# Fitting a minibinder to a head decoration protein

How can a small helical protein grip a surface built largely from loops, where oily side chains lie among charges and exposed backbone? It must cover nonpolar surface closely while compensating each polar group for the water it displaces. Our target is the head decoration protein from Yersinia, and our binder has 67 residues. Nothing here is measured: every structure and every effect on binding is computed.

Target sequence: MSLQKYGKTGQSPLGQNDIVAYAADHIFCQKLVTMPLTATTYAGTCIDATSGAAATSASTKVYVVLEDYPAGTSQTLRVANPFGVVLREAVLQAADAAGLTKAKTLLIEYGFRIQ

Starting binder: SDEEAFFREFRRRYPEVVEQLARMFLRRGKPEAFRELLFDLLEDYFTERQLEILWREQIRWVRENLQ

Predicted complex (target, then binder):
């Protein structure tokens, strides 16, 4: 319980730092959105902005969540903005490989850098 | 003007943000479409009046410097 909880909030500092690390130095690297989440969602997950589920190849808009969130009908999420954010490819997740490919395409179109 | 001074200070502090906003504007081409995006991305950080200033001054800066 406490180890898993502690690990979720303090997991791999470099992975978390790459998603959020530049937020401390760049005020505009994130924003808040309120939307449903259909499942427990972990930092680095690309979620479909319409459905609240992990992105699929059919997704047309995605957010990258910066923290862990439980499922819920109205969750206030911290999501990445493209300003001053470098996304590590290895930490990004989606519903499947095709969804992840689509999510990366959309994120690049928004102006994100992915390494 | 006061608006120019506000944008100049914003550009001094956050030059990468200004550059990314410039690219977003150039990709869209239309001021209104750019306005919607700018307000969406920055609404947590600025008042509506400040966002209006950023919108107008960003477009002006692009037109004067990137033509």
């Amino acid at each position: 319980m406490s180890l898993q909880k502690y690990g979720k909030t303090g997991q791999s500092p470099l992975g978390q730092n790459d998603i959020v690390a530049y937020a401390a130095d760049h005020i505009f690297c994130q924003k808040l959105v309120t939307m449903p989440l259909t499942a427990t969602t972990y930092a680095g997950t690309c979620i479909d902005a319409t459905s609240g589920a992990a992105a699929t190849s059919a997704s047309t808009k995605v957010y990258v969540v910066l923290e862990d969130y439980p499922a819920g009908t109205s969750q206030t999420l911290r999501v990445a903005n493209p300003f001053g954010v470098v996304l590590r490819e290895a930490v990004l997740q989606a519903a499947d490989a095709a969804g992840l490919t689509k999510a990366k395409t959309l994120l690049i179109e928004y102006g994100f850098r992915i390494q | 003007s006061d608006e120019e001074a506000f944008f100049r200070e914003f550009r001094r502090r956050y030059p990468e943000v200004v550059e990314q906003l410039a690219r977003m504007f150039l990709r869209r081409g239309k001021p209104e479409a750019f306005r919607e995006l700018l307000f969406d991305l920055l609404e947590d950080y600025f008042t509506e009046r400040q966002l209006e200033i950023l919108w107008r001054e960003q477009i002006r800066w692009v037109r004067e410097n990137l033509q």

Each mutant is made from the best design so far, called the reference, and compared with it. The first reference is the starting binder, which has no reliably predicted position on the target.

## 1. L21E

This swap replaces a leucine in binder helix 2, whose contacts are unknown, with charged glutamate. Does predicted binding go up, go down or stay flat?

Down, so we keep the starting binder. The mutant cannot be placed reliably either, leaving no contacts to explain the drop. Position 21 may prefer a nonpolar side chain.

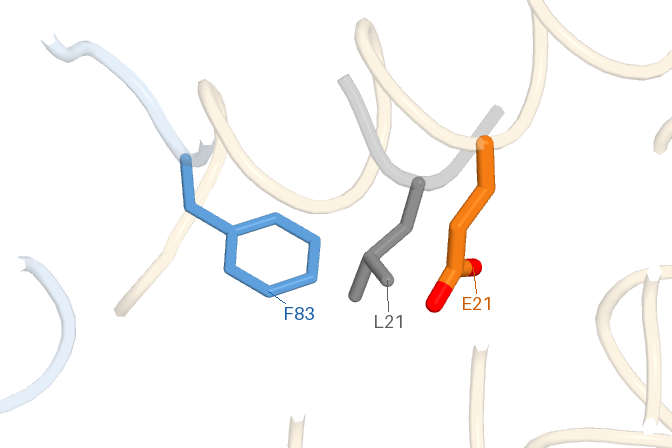
L21E beside target F83, with the old side chain gray, the new one orange and the target blue. Each close-up shows one of several predicted models, with close polar atoms joined by dashes; the description keeps to bonds found in a majority of the models.

## 2. V17A/D40N/Y45N

Here V17 in binder helix 2 shrinks, D40 in helix 3 loses its charge, and loop residue Y45 loses its ring. Their partners are unknown. Were the binder to carry these swaps, how would it fare?

Likely worse than the reference, which stays. The binding geometry remains uncertain, and we cannot single out one swap as the cause.

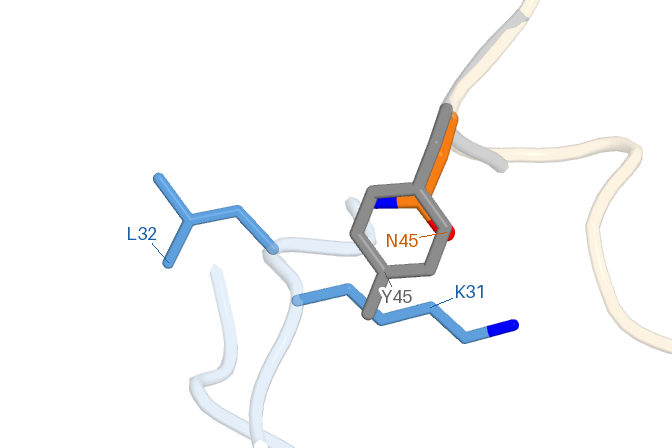
Y45N near target K31 and L32, with the old binder superimposed on the new pose.

## 3. L21A/D44F/F46M

Still without contacts to go on, we see binder L21 trimmed to alanine, while the loop gains a ring at 44 and trades one for methionine at 46. Should we worry about binding?

No, it is predicted to stay about the same, and the swaps are not kept. Neither design has a dependable placement, so the tie says little about these positions.

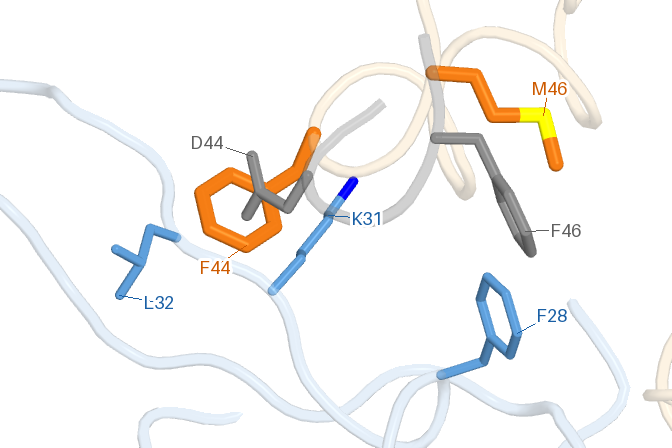
D44F and F46M with target F28, K31 and L32.

## 4. V17F/Y45L

Binder helix 2 gains an aromatic ring at 17, and the loop tyrosine at 45 becomes leucine. Neither old residue has an established partner. Up, down or flat?

Predicted binding goes down, and the reference stands. No clear interface emerges to explain this, though making both positions more hydrophobic is evidently not enough.

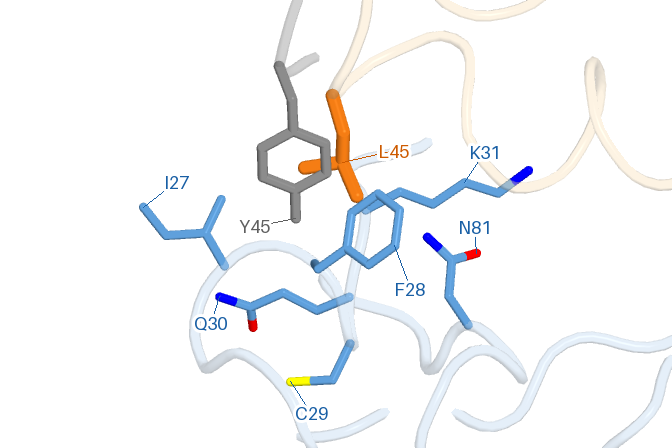
Y45L among target I27, F28, C29, Q30, K31 and N81.

## 5. M24Y/Y45F

Flexible M24 in binder helix 2 becomes tyrosine, and Y45 in the loop sheds its hydroxyl. The old contacts are again unknown. How would this mutant compare with the reference?

Likely better, and it becomes the new reference. We now have an interface to read. Binder Y24 rests against target Y110 and hydrogen-bonds to its backbone, while binder F45 lies against target I27 and F28.

Both swaps make chemical sense. Tyrosine offers a broad face and a hydrogen-bonding tip, and phenylalanine can cover an oily patch without having to bury a hydroxyl. Because they arrive together, neither earns the credit alone.

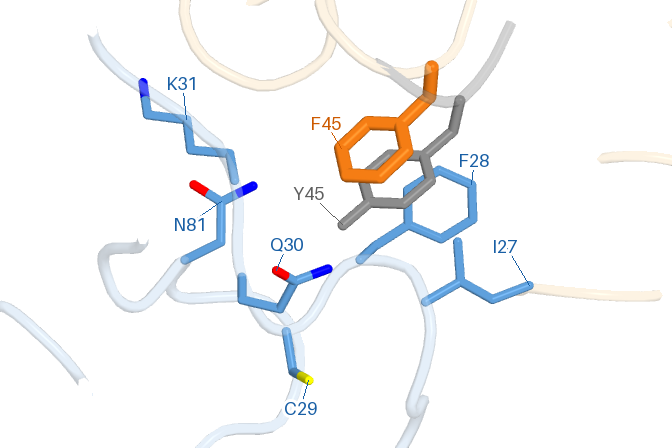
Y45F among target I27, F28, C29, Q30, K31 and N81.

## 6. F10H/F45N

F10 in binder helix 1 touches target F28, and binder F45 covers target I27 and F28. Both become more polar. Is there reason to fear for binding?

Yes, it is predicted to worsen sharply, so both phenylalanines stay. The mutant no longer has a trustworthy placement. Histidine and asparagine probably make poor covers for this nonpolar patch, since their polar groups are costly to remove from water.

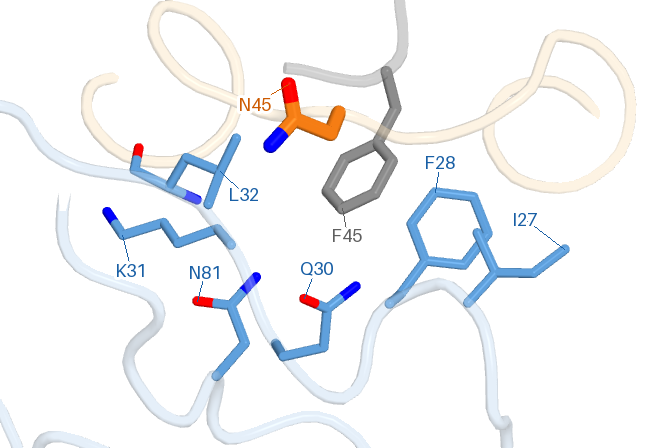
F45N, overlaid on the earlier design's pose, with target I27, F28, Q30, K31, L32 and N81.

## 7. Q20N/D44N/F46N

Three binder residues become asparagine. Q20 in helix 2 leans on target F83. In the loop, D44 hydrogen-bonds to the backbone of target L32, and F46 meets target F28. Which way does binding move, if at all?

Far down in the prediction, and the reference holds. The defined interface disappears. Losing the ring against target F28 is a plausible cause, although the other swaps may contribute.

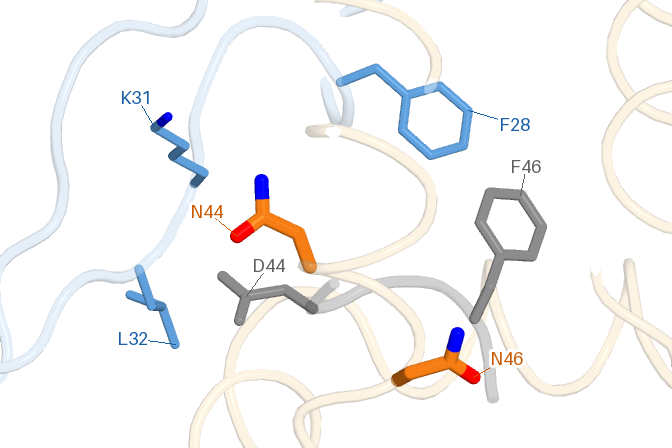
D44N and F46N with target F28, K31 and L32.

## 8. V17F/L21F

In binder helix 2, V17 touches target F28 and F83, and L21 also touches that F83. Were both to become phenylalanine, how would the binder fare?

Likely far worse, so neither swap is kept. Its position on the target becomes uncertain. Aromatic partners may seem to invite more rings, but rings need room, and these may crowd a space that the smaller side chains already fill.

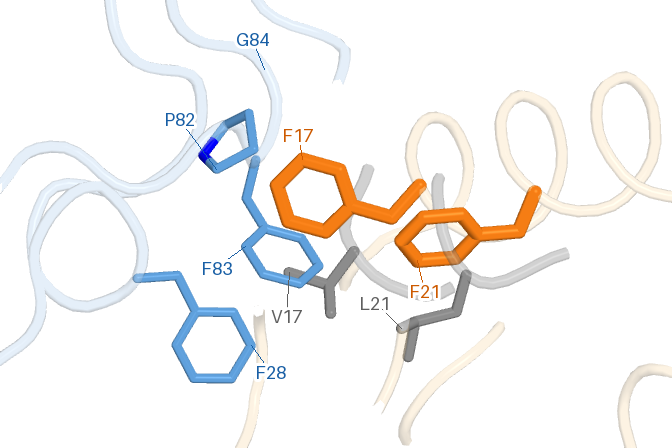
V17F and L21F with target F28, P82, F83 and G84.

## 9. L41D/F45V

L41 in binder helix 3 contacts target F83, and a backbone hydrogen bond links it to target N81. It becomes aspartate, while binder F45, on target I27 and F28, shrinks to valine. Should this concern us?

Yes, binding is expected to fall steeply, and the reference is unchanged. No convincing complex remains. Aspartate would put a charge against a nonpolar ring, and valine probably lacks the reach of phenylalanine.

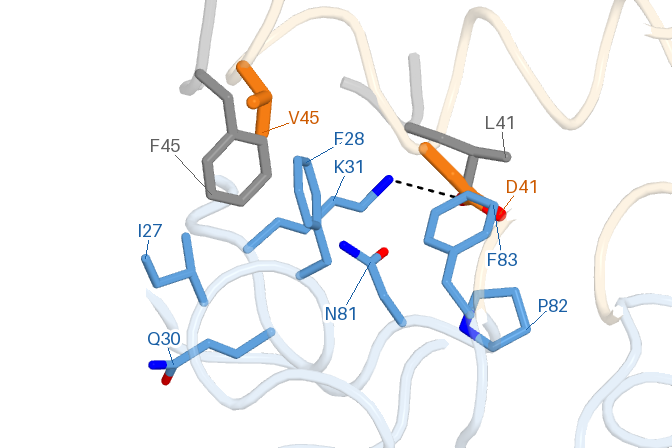
L41D and F45V with target I27, F28, Q30, K31, N81, P82 and F83.

## 10. L37Y

L37 in binder helix 3 makes no consistent contact with the target. With tyrosine there, is binding up, down or flat?

Predicted binding is far down, and the mutant is set aside. It loses its reliable placement, which no lost contact of L37 can explain. Perhaps the larger ring fits poorly among the binder side chains around it in this sequence.

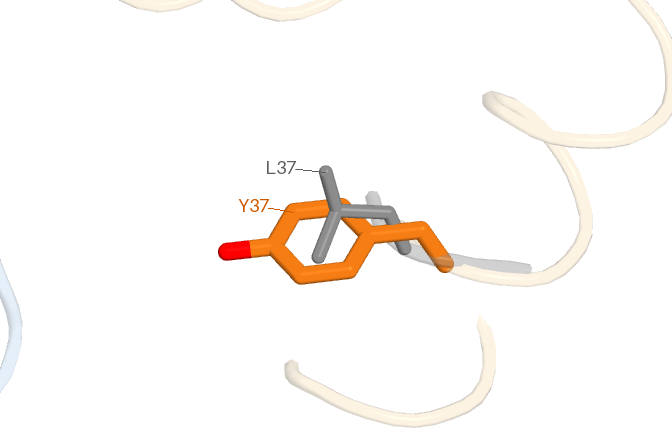
L37Y, overlaid on the earlier design's pose, with no target residue near enough to draw.

## 11. D44G

Binder loop residue D44 hydrogen-bonds to the backbone of target L32. How would the binder do with glycine, which has no side chain?

Likely on par with the reference, which we retain. G44 makes no lasting contact, so the bond appears dispensable. An exposed hydrogen bond often gains little, because water can satisfy both partners nearly as well.

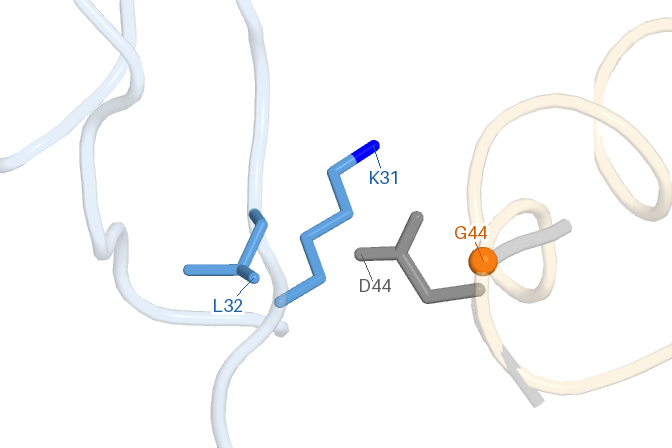
D44G beside target K31 and L32.

## 12. Q20N/Y24D/D40E

Binder Q20, on target F83, is shortened. Binder Y24, the partner of target Y110, becomes aspartate. Binder D40, which has a backbone hydrogen bond with target K31 and salt bridges to target K31 and K61, is lengthened. Might this wreck binding?

Yes, a large loss is predicted, and all three swaps are dropped. The binder's placement is no longer clear. Removing the ring at 24 may cost useful surface, and glutamate may misposition the charge at 40, but we cannot separate these effects.

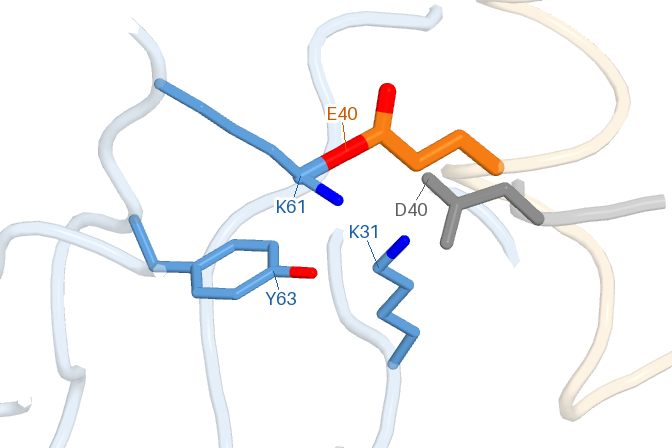
D40E with target K31, K61 and Y63.

## 13. V17A

V17 in binder helix 2 sits against target F28 and F83, and alanine removes its two methyl groups. Does binding rise, fall or hold?

It is predicted to fall a long way, so valine stays. This small swap alone erases the well-defined complex, probably by leaving a gap beside the target's rings. Together with the mutants carrying V17F, it suggests a narrow preference for size.

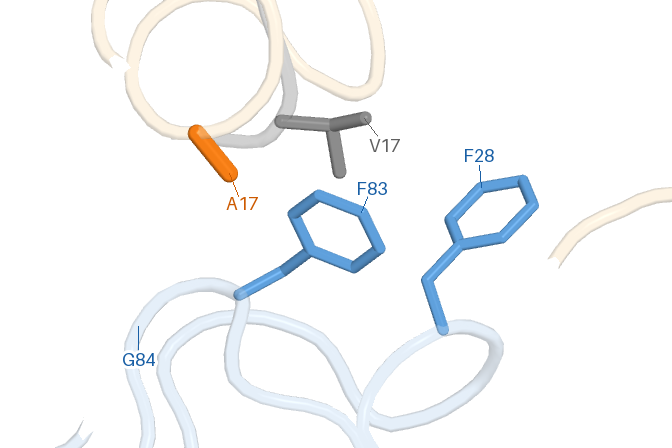
V17A, overlaid on the earlier design's pose, with target F28, F83 and G84.

## 14. R28M

The binder's R28, in helix 2, has no regular partner on the target. Were it to become uncharged methionine, how would the design compare?

Likely better, and R28M joins M24Y/Y45F in the reference. M28 has no regular partner either, so contacts do not explain the gain. An indirect effect on helix packing or charge balance is possible.

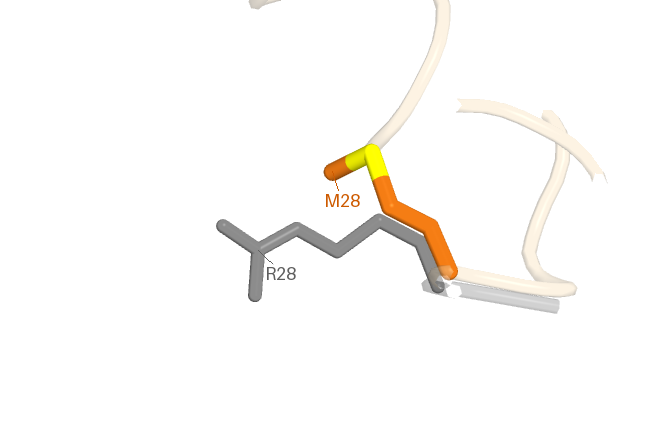
R28M, with no target residue near enough to draw.

## 15. F10Y/Y24F/F46E

Binder F10 and F46 both touch target F28; the first gains a hydroxyl and the second becomes glutamate. Binder Y24, which hydrogen-bonds to the backbone of target Y110, loses its hydroxyl. Should we be uneasy?

Yes, computed binding is much worse, and the reference stays. The mutant has no dependable placement. A charge beside target F28 is a reasonable suspect, but neither hydroxyl change can be cleared.

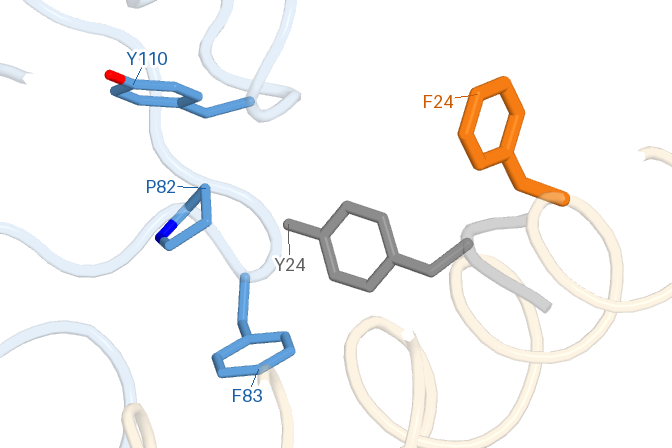
Y24F, overlaid on the earlier design's pose, with target P82, F83 and Y110.

## 16. L37Y/L54I/V62A

Tyrosine replaces L37 in binder helix 3, while in helix 4, L54 becomes isoleucine and V62 becomes alanine. None of the old residues steadily touches the target. Up, down or flat?

Far up in the prediction, and all three swaps enter the reference. Binder Y37 now lies against target Y110 and hydrogen-bonds to its backbone. I54 and A62 make no steady target contact.

The binder also shifts. Its F10 moves from target F28 to F83, and its Y14 gains contact with target F83 and a hydrogen bond to target D25. Binder V17 lets go of target F28, and binder Q20 leaves target F83.

Recall that L37Y alone fares badly in mutant 10. The difference must involve M28, I54, A62 or some combination, perhaps letting the helices settle so that the tyrosine can reach its partner.

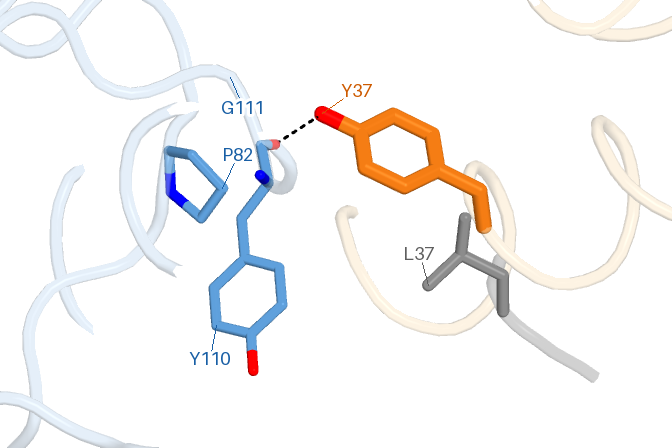
L37Y with target P82, Y110 and G111.

## 17. L42Y/F45W

L42 in binder helix 3 touches target F83, and binder loop residue F45 covers target I27 and F28. How would the binder fare with larger, aromatic side chains at both?

Likely far worse than the reference, which we keep. The complex becomes uncertain again. Overfilling is a plausible reason, and each swap also brings a polar group into a nonpolar contact.

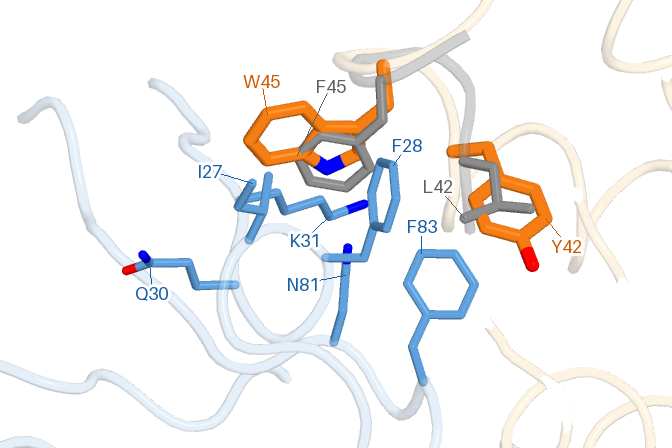
F45W and L42Y with target I27, F28, Q30, K31, N81 and F83.

## What does this target want?

The best design is mutant 16, carrying M24Y/R28M/L37Y/Y45F/L54I/V62A. It is predicted to bind far better than the start, with a confidently modelled interface.

Final binder: SDEEAFFREFRRRYPEVVEQLARYFLRMGKPEAFREYLFDLLEDFFTERQLEIIWREQIRWARENLQ

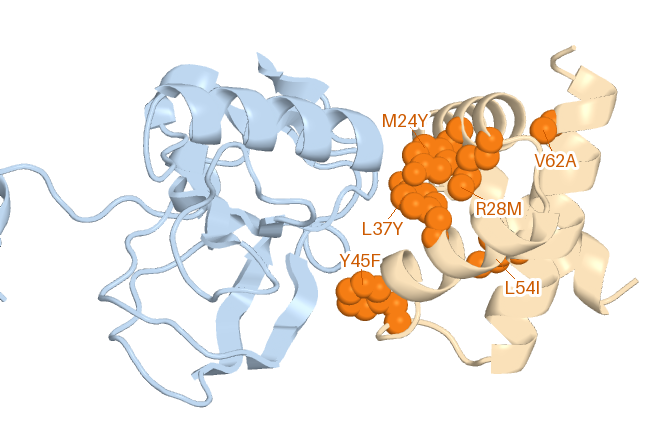
The whole final complex, with the target pale blue, the binder pale orange and side chains that differ from the start as orange spheres.

The predictions favor a closely fitted, mostly nonpolar cover for target I27, F28 and F83. Binder F45 lies on I27 and F28, with binder F46 also on F28, while binder F10, Y14, V17, L41 and L42 gather around F83. The favored side chains are phenylalanine at 10, 45 and 46, leucine at 41 and 42, and valine at 17, though only the valine is tested by a swap made alone.

Polar contacts complete the modelled interface. Binder Y14 hydrogen-bonds to target D25, binder E16 to target Y22, and binder Q20 to the backbone of target G111, while binder D40 pairs with target K31. The predictions also favor a tyrosine against target Y110, offering both a ring and a bond to its backbone. Binder Y24 first plays that part; in the final design Y37 does, and Y24 makes no steady contact. The side chain at binder position 44 appears optional.

What should we avoid? The predictions disfavor mutants that put polar or charged groups in place of the nonpolar cover, shrink V17, or add bulk at 17, 21, 42 and 45. They also warn against moving a swap between designs unchecked: tyrosine at 37 is favored only in the company of other changes, at positions that make no steady contact with the target.